Fitting an antibody to a streptococcal cell wall protein

This site asks a binder to satisfy several kinds of chemistry at once. Aromatic and aliphatic side chains lie among charged ones, on strands and loops whose backbone also offers hydrogen bonds. Covering the greasy parts means displacing water from their polar neighbours, which then need new partners.

The target is a Streptococcus cell wall protein, or possibly one domain of it: MNIPATGTFYFTRDTDIKKEPKEDLKPTFVFGKGDHVIYDKVLTADGRTWLSYMTMSGARRYVNIA

The starting binder is an antibody Fv, with heavy (HC) and light (LC) chains: VH: DVQLQESGPGLVKPSQSLSLTCTVTGYVYADIDRLNWIRQFPGNELEWMGYISLSGNTSYNPSLKSRISITRDTSKNQFFLQLNPVTTEDTATYYCARYGEGGGAKFYWGQGTLVTVSA VL: DIKMTQSPSLMSASPGEKVTMTCSASSSVSAVYWYQQKPRSSPKPWIYLASNLASGVPARFSGSGSGTSYSLTISSMEAEDAATYYCQQFTNSIITFGAGTKLEIK

Here is the predicted structure of the unmutated complex.
């Protein structure tokens, strides 16, 4: 499945937010079902597909979408 | 410093509308930022009423869904609660609370405002 | 709708005692938070995402748990820890609070 390199993603389930693209890392926050994120990077890491975005404060964050 | 301050009438009559304003001051960063209304009843029970996110998405307590509206004015760092109609059972201390990504520095509650619903 | 059951509703501890209180969810939840509240004050963020201490919270506090079972522990009770502690869950963009555990100093 092709995921645009940048765009808006709408969450269909609660999704943990992480500082690195690693599944076993403790989350920093949680997107709720129905939230969206404007992401600027897609990557494969830790056997998963991740979206990545910059927070308003300039920190990079990762969410596992697959 | 981030501060939240609730304002509005302290006394409302049954069957009327309760309208409150939360004013946020200070510097706030997050792509996920939930601005919540929470109330505490005279018996100390806490009830989450709803939130509005930075993107404008709302989520409401199902028990209040037919009576509640949460909106915001981002240019003034304000968000608003409307509860209509009210009964005496809506008497409570109303808090606005901001939850954002990060530790306790991004979790803020206002001081609360008592709203009494009485004829 | 997820119900959060806190236990016990009331407890007391002597200075220096280890304190543990629990919060049980009716089904698995996505995030759990704890708040400390003293009389005539707003609730204060205490623990976020089950196990992280909020800013300014003494290191004697800890939180743990996953799924449906969560706990708050004080390794050594101090008089200033007397307060009511509330747990809160976040799941499917819905928030609910427990009824609280009132902790008193003996």
């Amino acid at each position: 499945m092709n995921i645009p390199a940048t765009g808006t993603f709408y969450f269909t389930r609660d999704t943990d937010i992480k500082k690195e693209p690693k599944e076993d890392l403790k989350p920093t926050f949680v997107f709720g079902k129905g939230d969206h994120v404007i992401y600027d990077k897609v990557l494969t890491a830790d056997g998963r597909t991740w979206l990545s975005y910059m927070t308003m404060s300039g920190a990079r964050r990762y969410v596992n979408i697959a | 410093d981030v501060q939240l301050q609730e304002s509005g009438p302290g006394l409302v009559k049954p069957s009327q509308s309760l309208s409150l304003t939360c004013t946020v001051t200070g510097y706030v960063y997050a792509d996920i930022d939930r601005l919540n209304w929470i109330r505490q009843f005279p018996g100390n029970e806490l009830e989450w009423m709803g939130y509005i996110s930075l993107s404008g998405n709302t989520s409401y307590n199902p028990s209040l869904k037919s009576r509640i509206s949460i909106t915001r004015d981002t240019s003034k760092n304000q968000f608003f609660l409307q509860l209509n109609p009210v009964t005496t059972e809506d008497t409570a201390t109303y808090y606005c609370a901001r939850y954002g990504e990060g530790g306790g520095a991004k979790f803020y509650w206002g001081q609360g405002t008592l709203v009494t619903v009485s004829a | 709708d997820i119900k959060m059951t806190q236990s016990p509703s009331l407890m007391s501890a002597s200075p220096g005692e280890k304190v543990t209180m629990t919060c049980s969810a009716s089904s698995s939840v996505s995030a759990v938070y704890w708040y400390q509240q003293k009389p005539r004050s707003s609730p204060k963020p205490w623990i976020y995402l089950a196990s992280n201490l909020a800013s300014g919270v003494p290191a004697r506090f800890s939180g743990s748990g996953s799924g449906t079972s969560y706990s708050l522990t004080i390794s050594s009770m101090e008089a200033e820890d007397a307060a009511t502690y509330y747990c809160q869950q976040f799941t499917n963009s819905i928030i609910t609070f427990g009824a609280g555990t009132k902790l008193e100093i003996k």

Residues are numbered sequentially along each chain, not by an antibody scheme. Every structure and binding effect here is computed, and none is measured. Each trial mutates the working design, the best so far, and is compared with it.

HC Tyr29, in CDR-H1, rests against target Met56 and Ser57, while HC Lys106, in CDR-H3, has no lasting contact. With histidine in place of Tyr29 and leucine in place of Lys106, does the antibody hold its target more tightly or less? Less tightly, by prediction, and the starting design stays. The variant cannot be placed reliably. A smaller, more polar ring may cover methionine less well, but either mutation could be responsible.

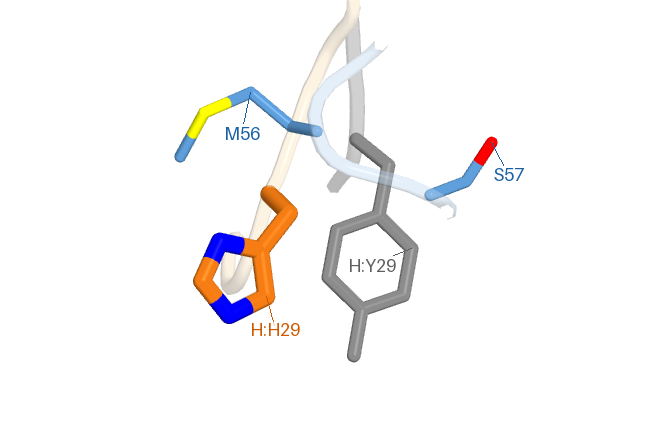
Histidine in place of HC Tyr29 near target Met56 and Ser57, with old side chains gray, new ones orange and target residues blue. In every panel, a dashed line is a polar contact in that particular model; a bond that most other predictions lack is treated as absent in the text.

In CDR-H2, HC Tyr51 grazes target Asp35 and HC Ser55 grazes target His36. What is the effect of serine in place of Tyr51 with arginine in place of Ser55? Strongly negative in the prediction, so both are dropped. No dependable pose emerges. Removing the ring might weaken the loop's support, or arginine might crowd the edge of the site.

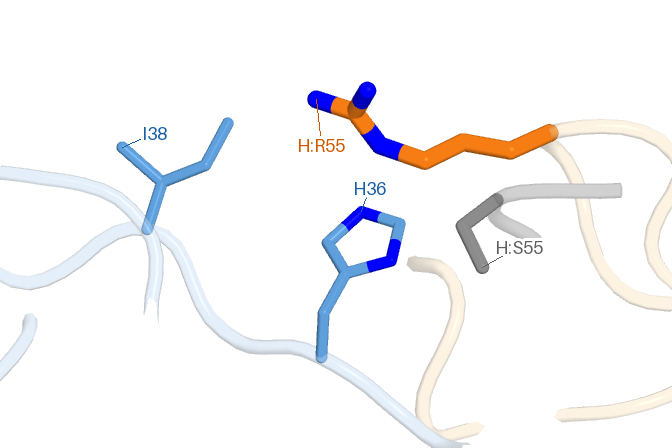
Arginine in place of HC Ser55, near target His36 and Ile38.

LC Leu49, in CDR-L2, lies against target Thr28. Does glutamine in place of Leu49 give a stronger binder or a weaker one? A much weaker one is predicted, with an uncertain pose, and leucine stays. This lone mutation suggests that the spot needs nonpolar contact, which an amide supplies poorly.

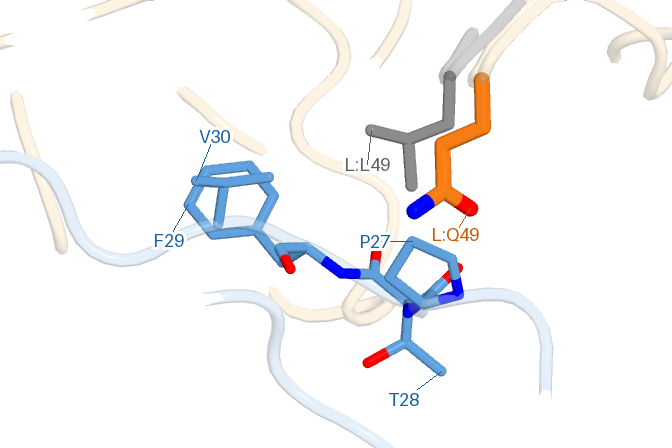
Glutamine in place of LC Leu49, beside target Pro27 through Val30.

LC Ala31, in CDR-L1, just reaches target Val30, and LC Thr91, in CDR-L3, just reaches target Asp14. Is binding better or worse with isoleucine in place of Ala31 and lysine in place of Thr91? It is predicted to be worse, and neither is kept. Both look like chemical matches for their neighbours, yet the modelled arrangement is unreliable, and the earlier contacts do not explain the loss.

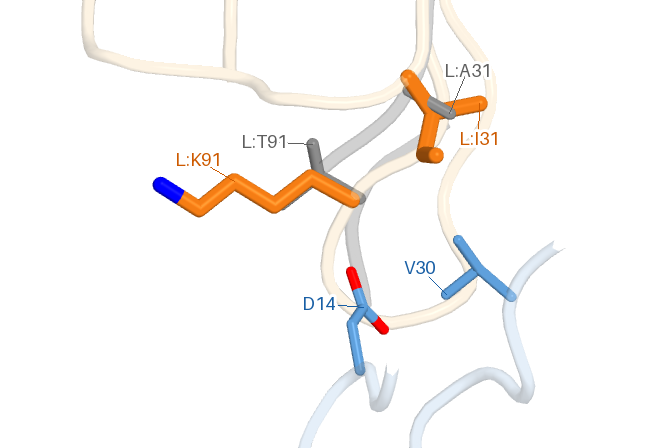
Isoleucine in place of LC Ala31 and lysine in place of LC Thr91, with target Asp14 and Val30.

HC Gly102 and Ala105, both in CDR-H3, make no persistent contact. What do aspartate in place of Gly102 and proline in place of Ala105 do to binding? The computed effect is positive, and both enter the working design. Asp102 hydrogen-bonds to target Thr55 and Ser57 and to the backbone of Met56 and Ser57, nestling against that loop. Pro105 finds no steady partner on the target, while HC Phe107 now meets target Phe29. A carboxylate suits hydroxyl and backbone NH donors, and proline may stiffen CDR-H3, but this trial cannot divide the credit.

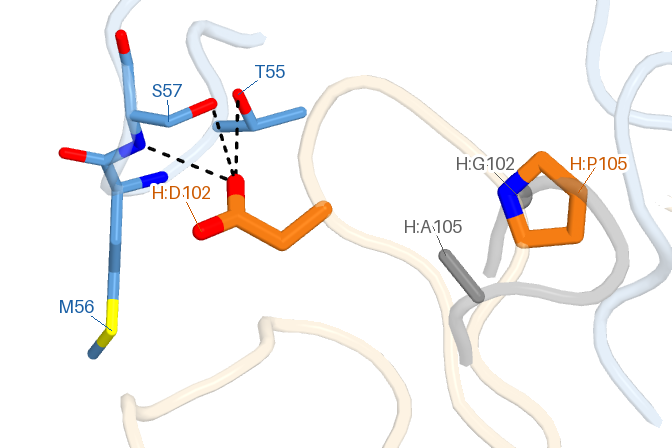
Aspartate in place of HC Gly102 and proline in place of HC Ala105, with target Thr55, Met56 and Ser57.

HC Tyr99, in CDR-H3, brushes target Phe29. Does phenylalanine in place of Tyr99 bind more strongly or more weakly? Neither: predicted binding is about equal, and tyrosine stays. The new ring makes the same faint contact, so the hydroxyl seems to contribute little.

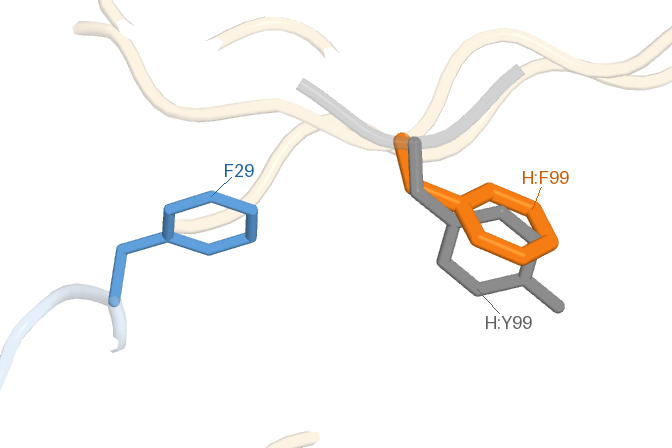
Phenylalanine in place of HC Tyr99, beside target Phe29.

HC Asp102 holds the target's Thr55 to Ser57 stretch, and LC Ser93, in CDR-L3, hydrogen-bonds to the backbone of target Lys33. Are tryptophan in place of Asp102 and glutamate in place of Ser93 better or worse? Far worse, the calculation says, and both are discarded. The variant has no trustworthy pose. Tryptophan cannot accept hydrogen bonds as aspartate does, and glutamate lacks serine's donor hydroxyl, so either could matter.

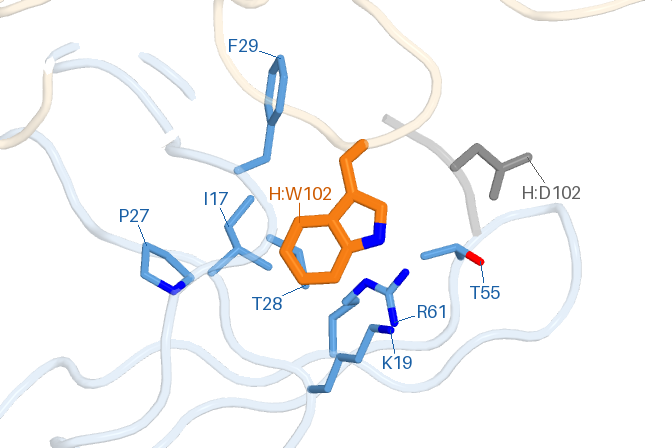
Tryptophan in place of HC Asp102, with nearby target residues including Phe29, Thr55 and Arg61.

HC Val28, in CDR-H1, has no regular target partner, and HC Asn57, in CDR-H2, now only skims target Gly34. What is the effect of threonine in place of Val28 with arginine in place of Asn57? Positive, by prediction, and both are carried forward. HC Thr28 still makes no lasting contact. HC Arg57 lies against Gly34, hydrogen-bonds to its backbone and forms a salt bridge with target Asp35. Its reach and charge are a plausible cause, though it is not tested alone.

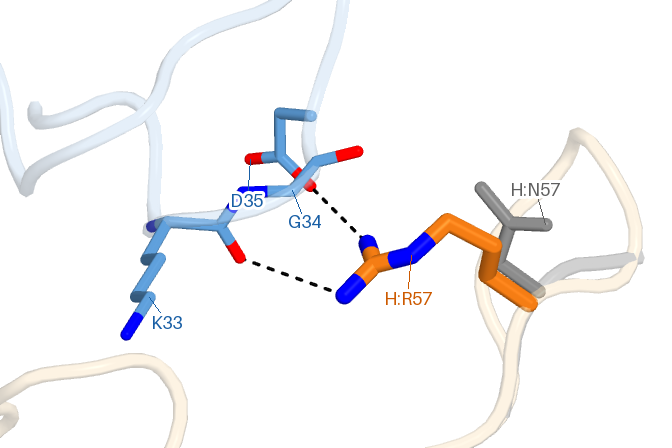
Arginine in place of HC Asn57, with target Lys33, Gly34 and Asp35.

HC Arg34, in CDR-H1, hydrogen-bonds to the backbone of target Val30 and pairs with target Asp35. HC Gly103, in CDR-H3, bonds through its own backbone to target Ser57. Do proline in place of Arg34 and isoleucine in place of Gly103 strengthen or weaken the binder? They are expected to weaken it greatly, and neither is kept. The pose is unresolved. Proline cannot supply arginine's bonds, and either mutation could distort the backbone.

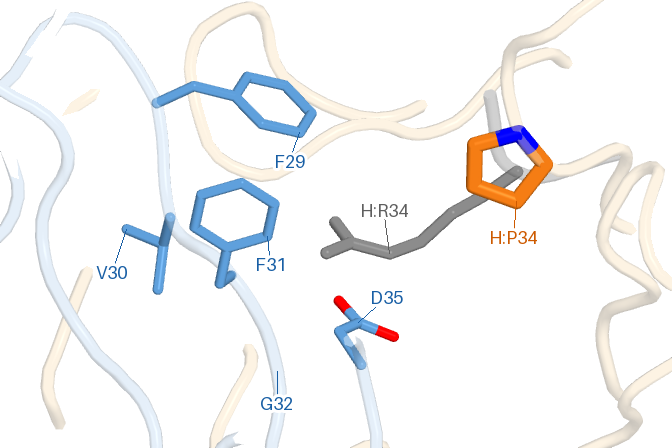
Proline in place of HC Arg34, near target Phe29, Val30 and Asp35.

HC Arg57 engages target Gly34 and Asp35, while HC Asp102 bonds to target Met56 and Ser57. Is binding better or worse with glycine in place of Arg57 and threonine in place of Asp102? Much worse, as modelled, so the working design stands. No convincing complex forms in the prediction. Glycine cannot make the salt bridge and threonine is a poor substitute for a carboxylate, but their shares are unknown.

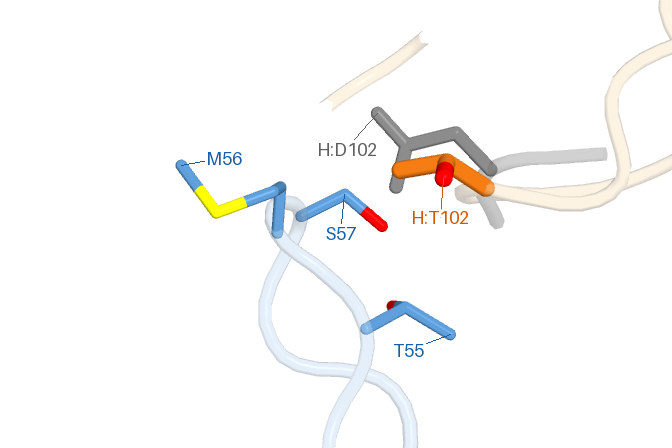
Threonine in place of HC Asp102, with target Thr55, Met56 and Ser57.

HC Gly100, in CDR-H3, sits at the fringe of target Phe29. What is the effect of arginine in place of Gly100? Sharply negative in the computation, and glycine stays. With the pose in doubt, the cause is an inference: there may be no room for a long charged side chain, or the loop may need glycine's flexibility.

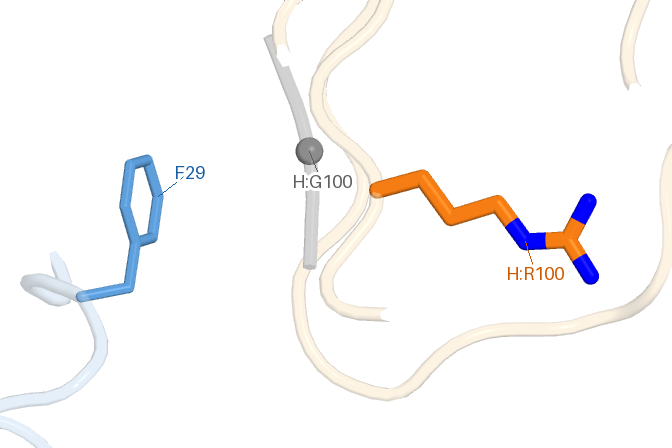
Arginine in place of HC Gly100, beside target Phe29.

HC Asp102 hydrogen-bonds to target Ser57 and the backbone of Met56 and Ser57. Does glycine in place of Asp102, restoring the original residue, give a stronger binder or a weaker one? A far weaker one is predicted, with no settled pose, and aspartate stays. This isolates Asp102 as important in the working design, probably through those bonds, which also fits the tryptophan and threonine results.

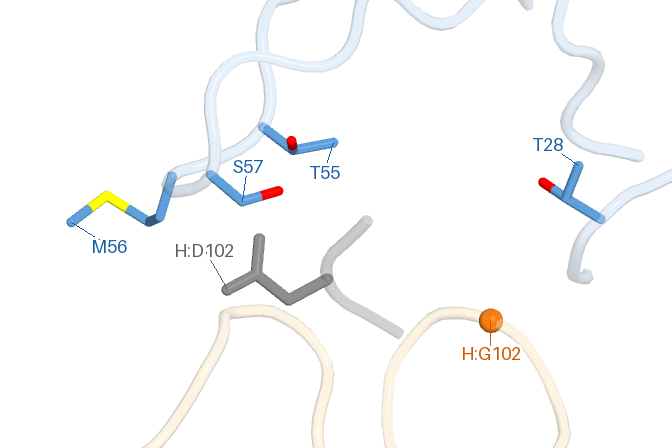
Glycine in place of HC Asp102, near target Thr55, Met56 and Ser57.

HC Arg34 links the target's Val30 backbone and Asp35. Does valine in place of Arg34 improve the antibody's grip or loosen it? It loosens it greatly, by prediction, and arginine stays. The variant's placement is again doubtful. Valine, like proline, is short and uncharged, so the position appears to need arginine's reach and hydrogen-bond donors.

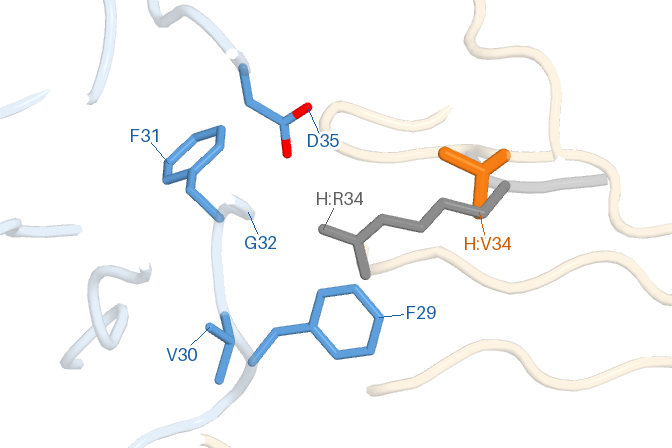
Valine in place of HC Arg34, near target Phe29, Val30 and Asp35.

HC Tyr29 now leans on target Met56, and LC Thr91 lightly touches target Asp14. What is the effect of phenylalanine in place of Tyr29 with histidine in place of Thr91? About neutral in the prediction, so neither is adopted. Both new residues touch their neighbours only faintly. LC Asn92 gains contact with target Lys33, while HC Phe107 and LC Leu49 lose contact with target Phe29. These shifts may offset one another.

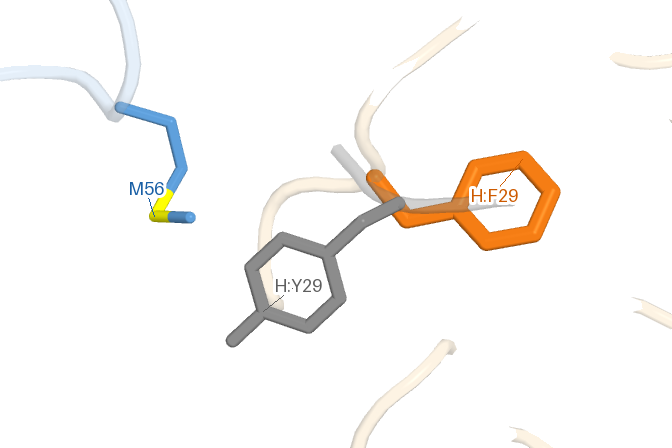
Phenylalanine in place of HC Tyr29, beside target Met56.

LC Asn52, in CDR-L2, grazes target Lys26 and Pro27. Does threonine in place of Asn52 make a stronger binder or a weaker one? A stronger one, as computed, and it joins the working design. Thr52 only brushes Lys26. Elsewhere, HC Pro105 settles against target Phe29 and LC Leu49 leaves Pro27. The direct contacts do not explain the gain, which may reflect a small shift in how the binder sits.

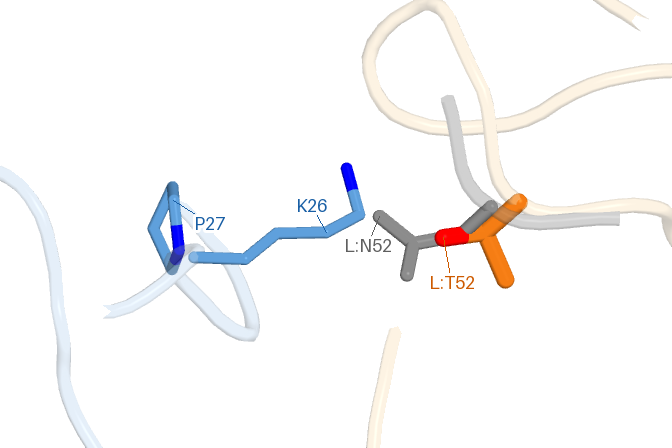
Threonine in place of LC Asn52, with target Lys26 and Pro27.

HC Asp31, in CDR-H1, lies against target Thr55 and Met56 and hydrogen-bonds to the Met56 backbone. LC Phe90, in CDR-L3, covers target Val30 and Gly32. Are tryptophan in place of Asp31 and arginine in place of Phe90 better or worse? Far worse in the prediction, and both are dropped. No reliable pose is found. One puts bulk at a polar contact and the other puts charge at a nonpolar one, so either could be the cause.

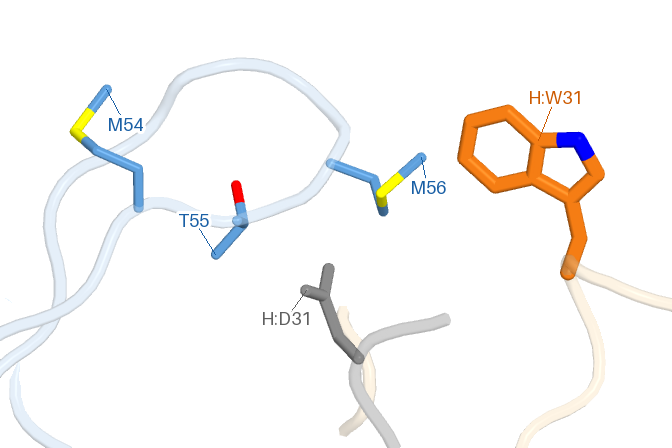
Tryptophan in place of HC Asp31, near target Met54, Thr55 and Met56.

The best design overall carries HC Thr28, Arg57, Asp102 and Pro105, and LC Thr52. It is predicted to bind far better than the start, with moderate confidence in its interface.

Its sequence is: VH: DVQLQESGPGLVKPSQSLSLTCTVTGYTYADIDRLNWIRQFPGNELEWMGYISLSGRTSYNPSLKSRISITRDTSKNQFFLQLNPVTTEDTATYYCARYGEDGGPKFYWGQGTLVTVSA VL: DIKMTQSPSLMSASPGEKVTMTCSASSSVSAVYWYQQKPRSSPKPWIYLASTLASGVPARFSGSGSGTSYSLTISSMEAEDAATYYCQQFTNSIITFGAGTKLEIK

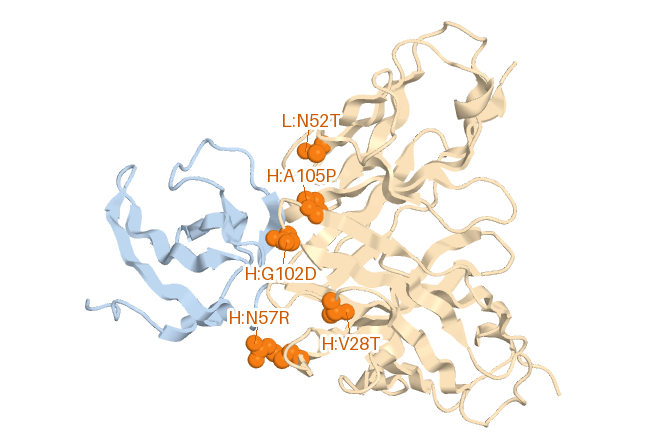
The final complex, with the target pale blue, the binder pale orange and side chains that differ from the start as orange spheres.

The predictions favor nonpolar cover for the target's Thr28 to Gly32 stretch, ringed by polar bonds. HC Ile32, Pro105 and Phe107 gather around target Phe29, LC Leu49 meets target Thr28, and LC Phe90 covers Val30 and Gly32. At the rim, HC Glu101 pairs with target Arg61 and HC Asp31 bonds to the Met56 backbone. LC Ser51 bonds to target Lys26, LC Ser30 and Asn92 to Asp14, and LC Ser93 to the Lys33 backbone. Most of these contacts are not tested singly.

The clearest predicted preferences are arginine at HC 34 for target Val30 and Asp35, aspartate at HC 102 for the Ser57 loop, leucine at LC 49, glycine at HC 100 and threonine over asparagine at LC 52. Arginine at HC 57, beside target Gly34, has support only from paired mutations, and HC 99 accepts tyrosine or phenylalanine. The predictions argue against stripping the charged side chains from HC 34 or 102, putting a polar amide at LC 49, or adding a long charged side chain at HC 100.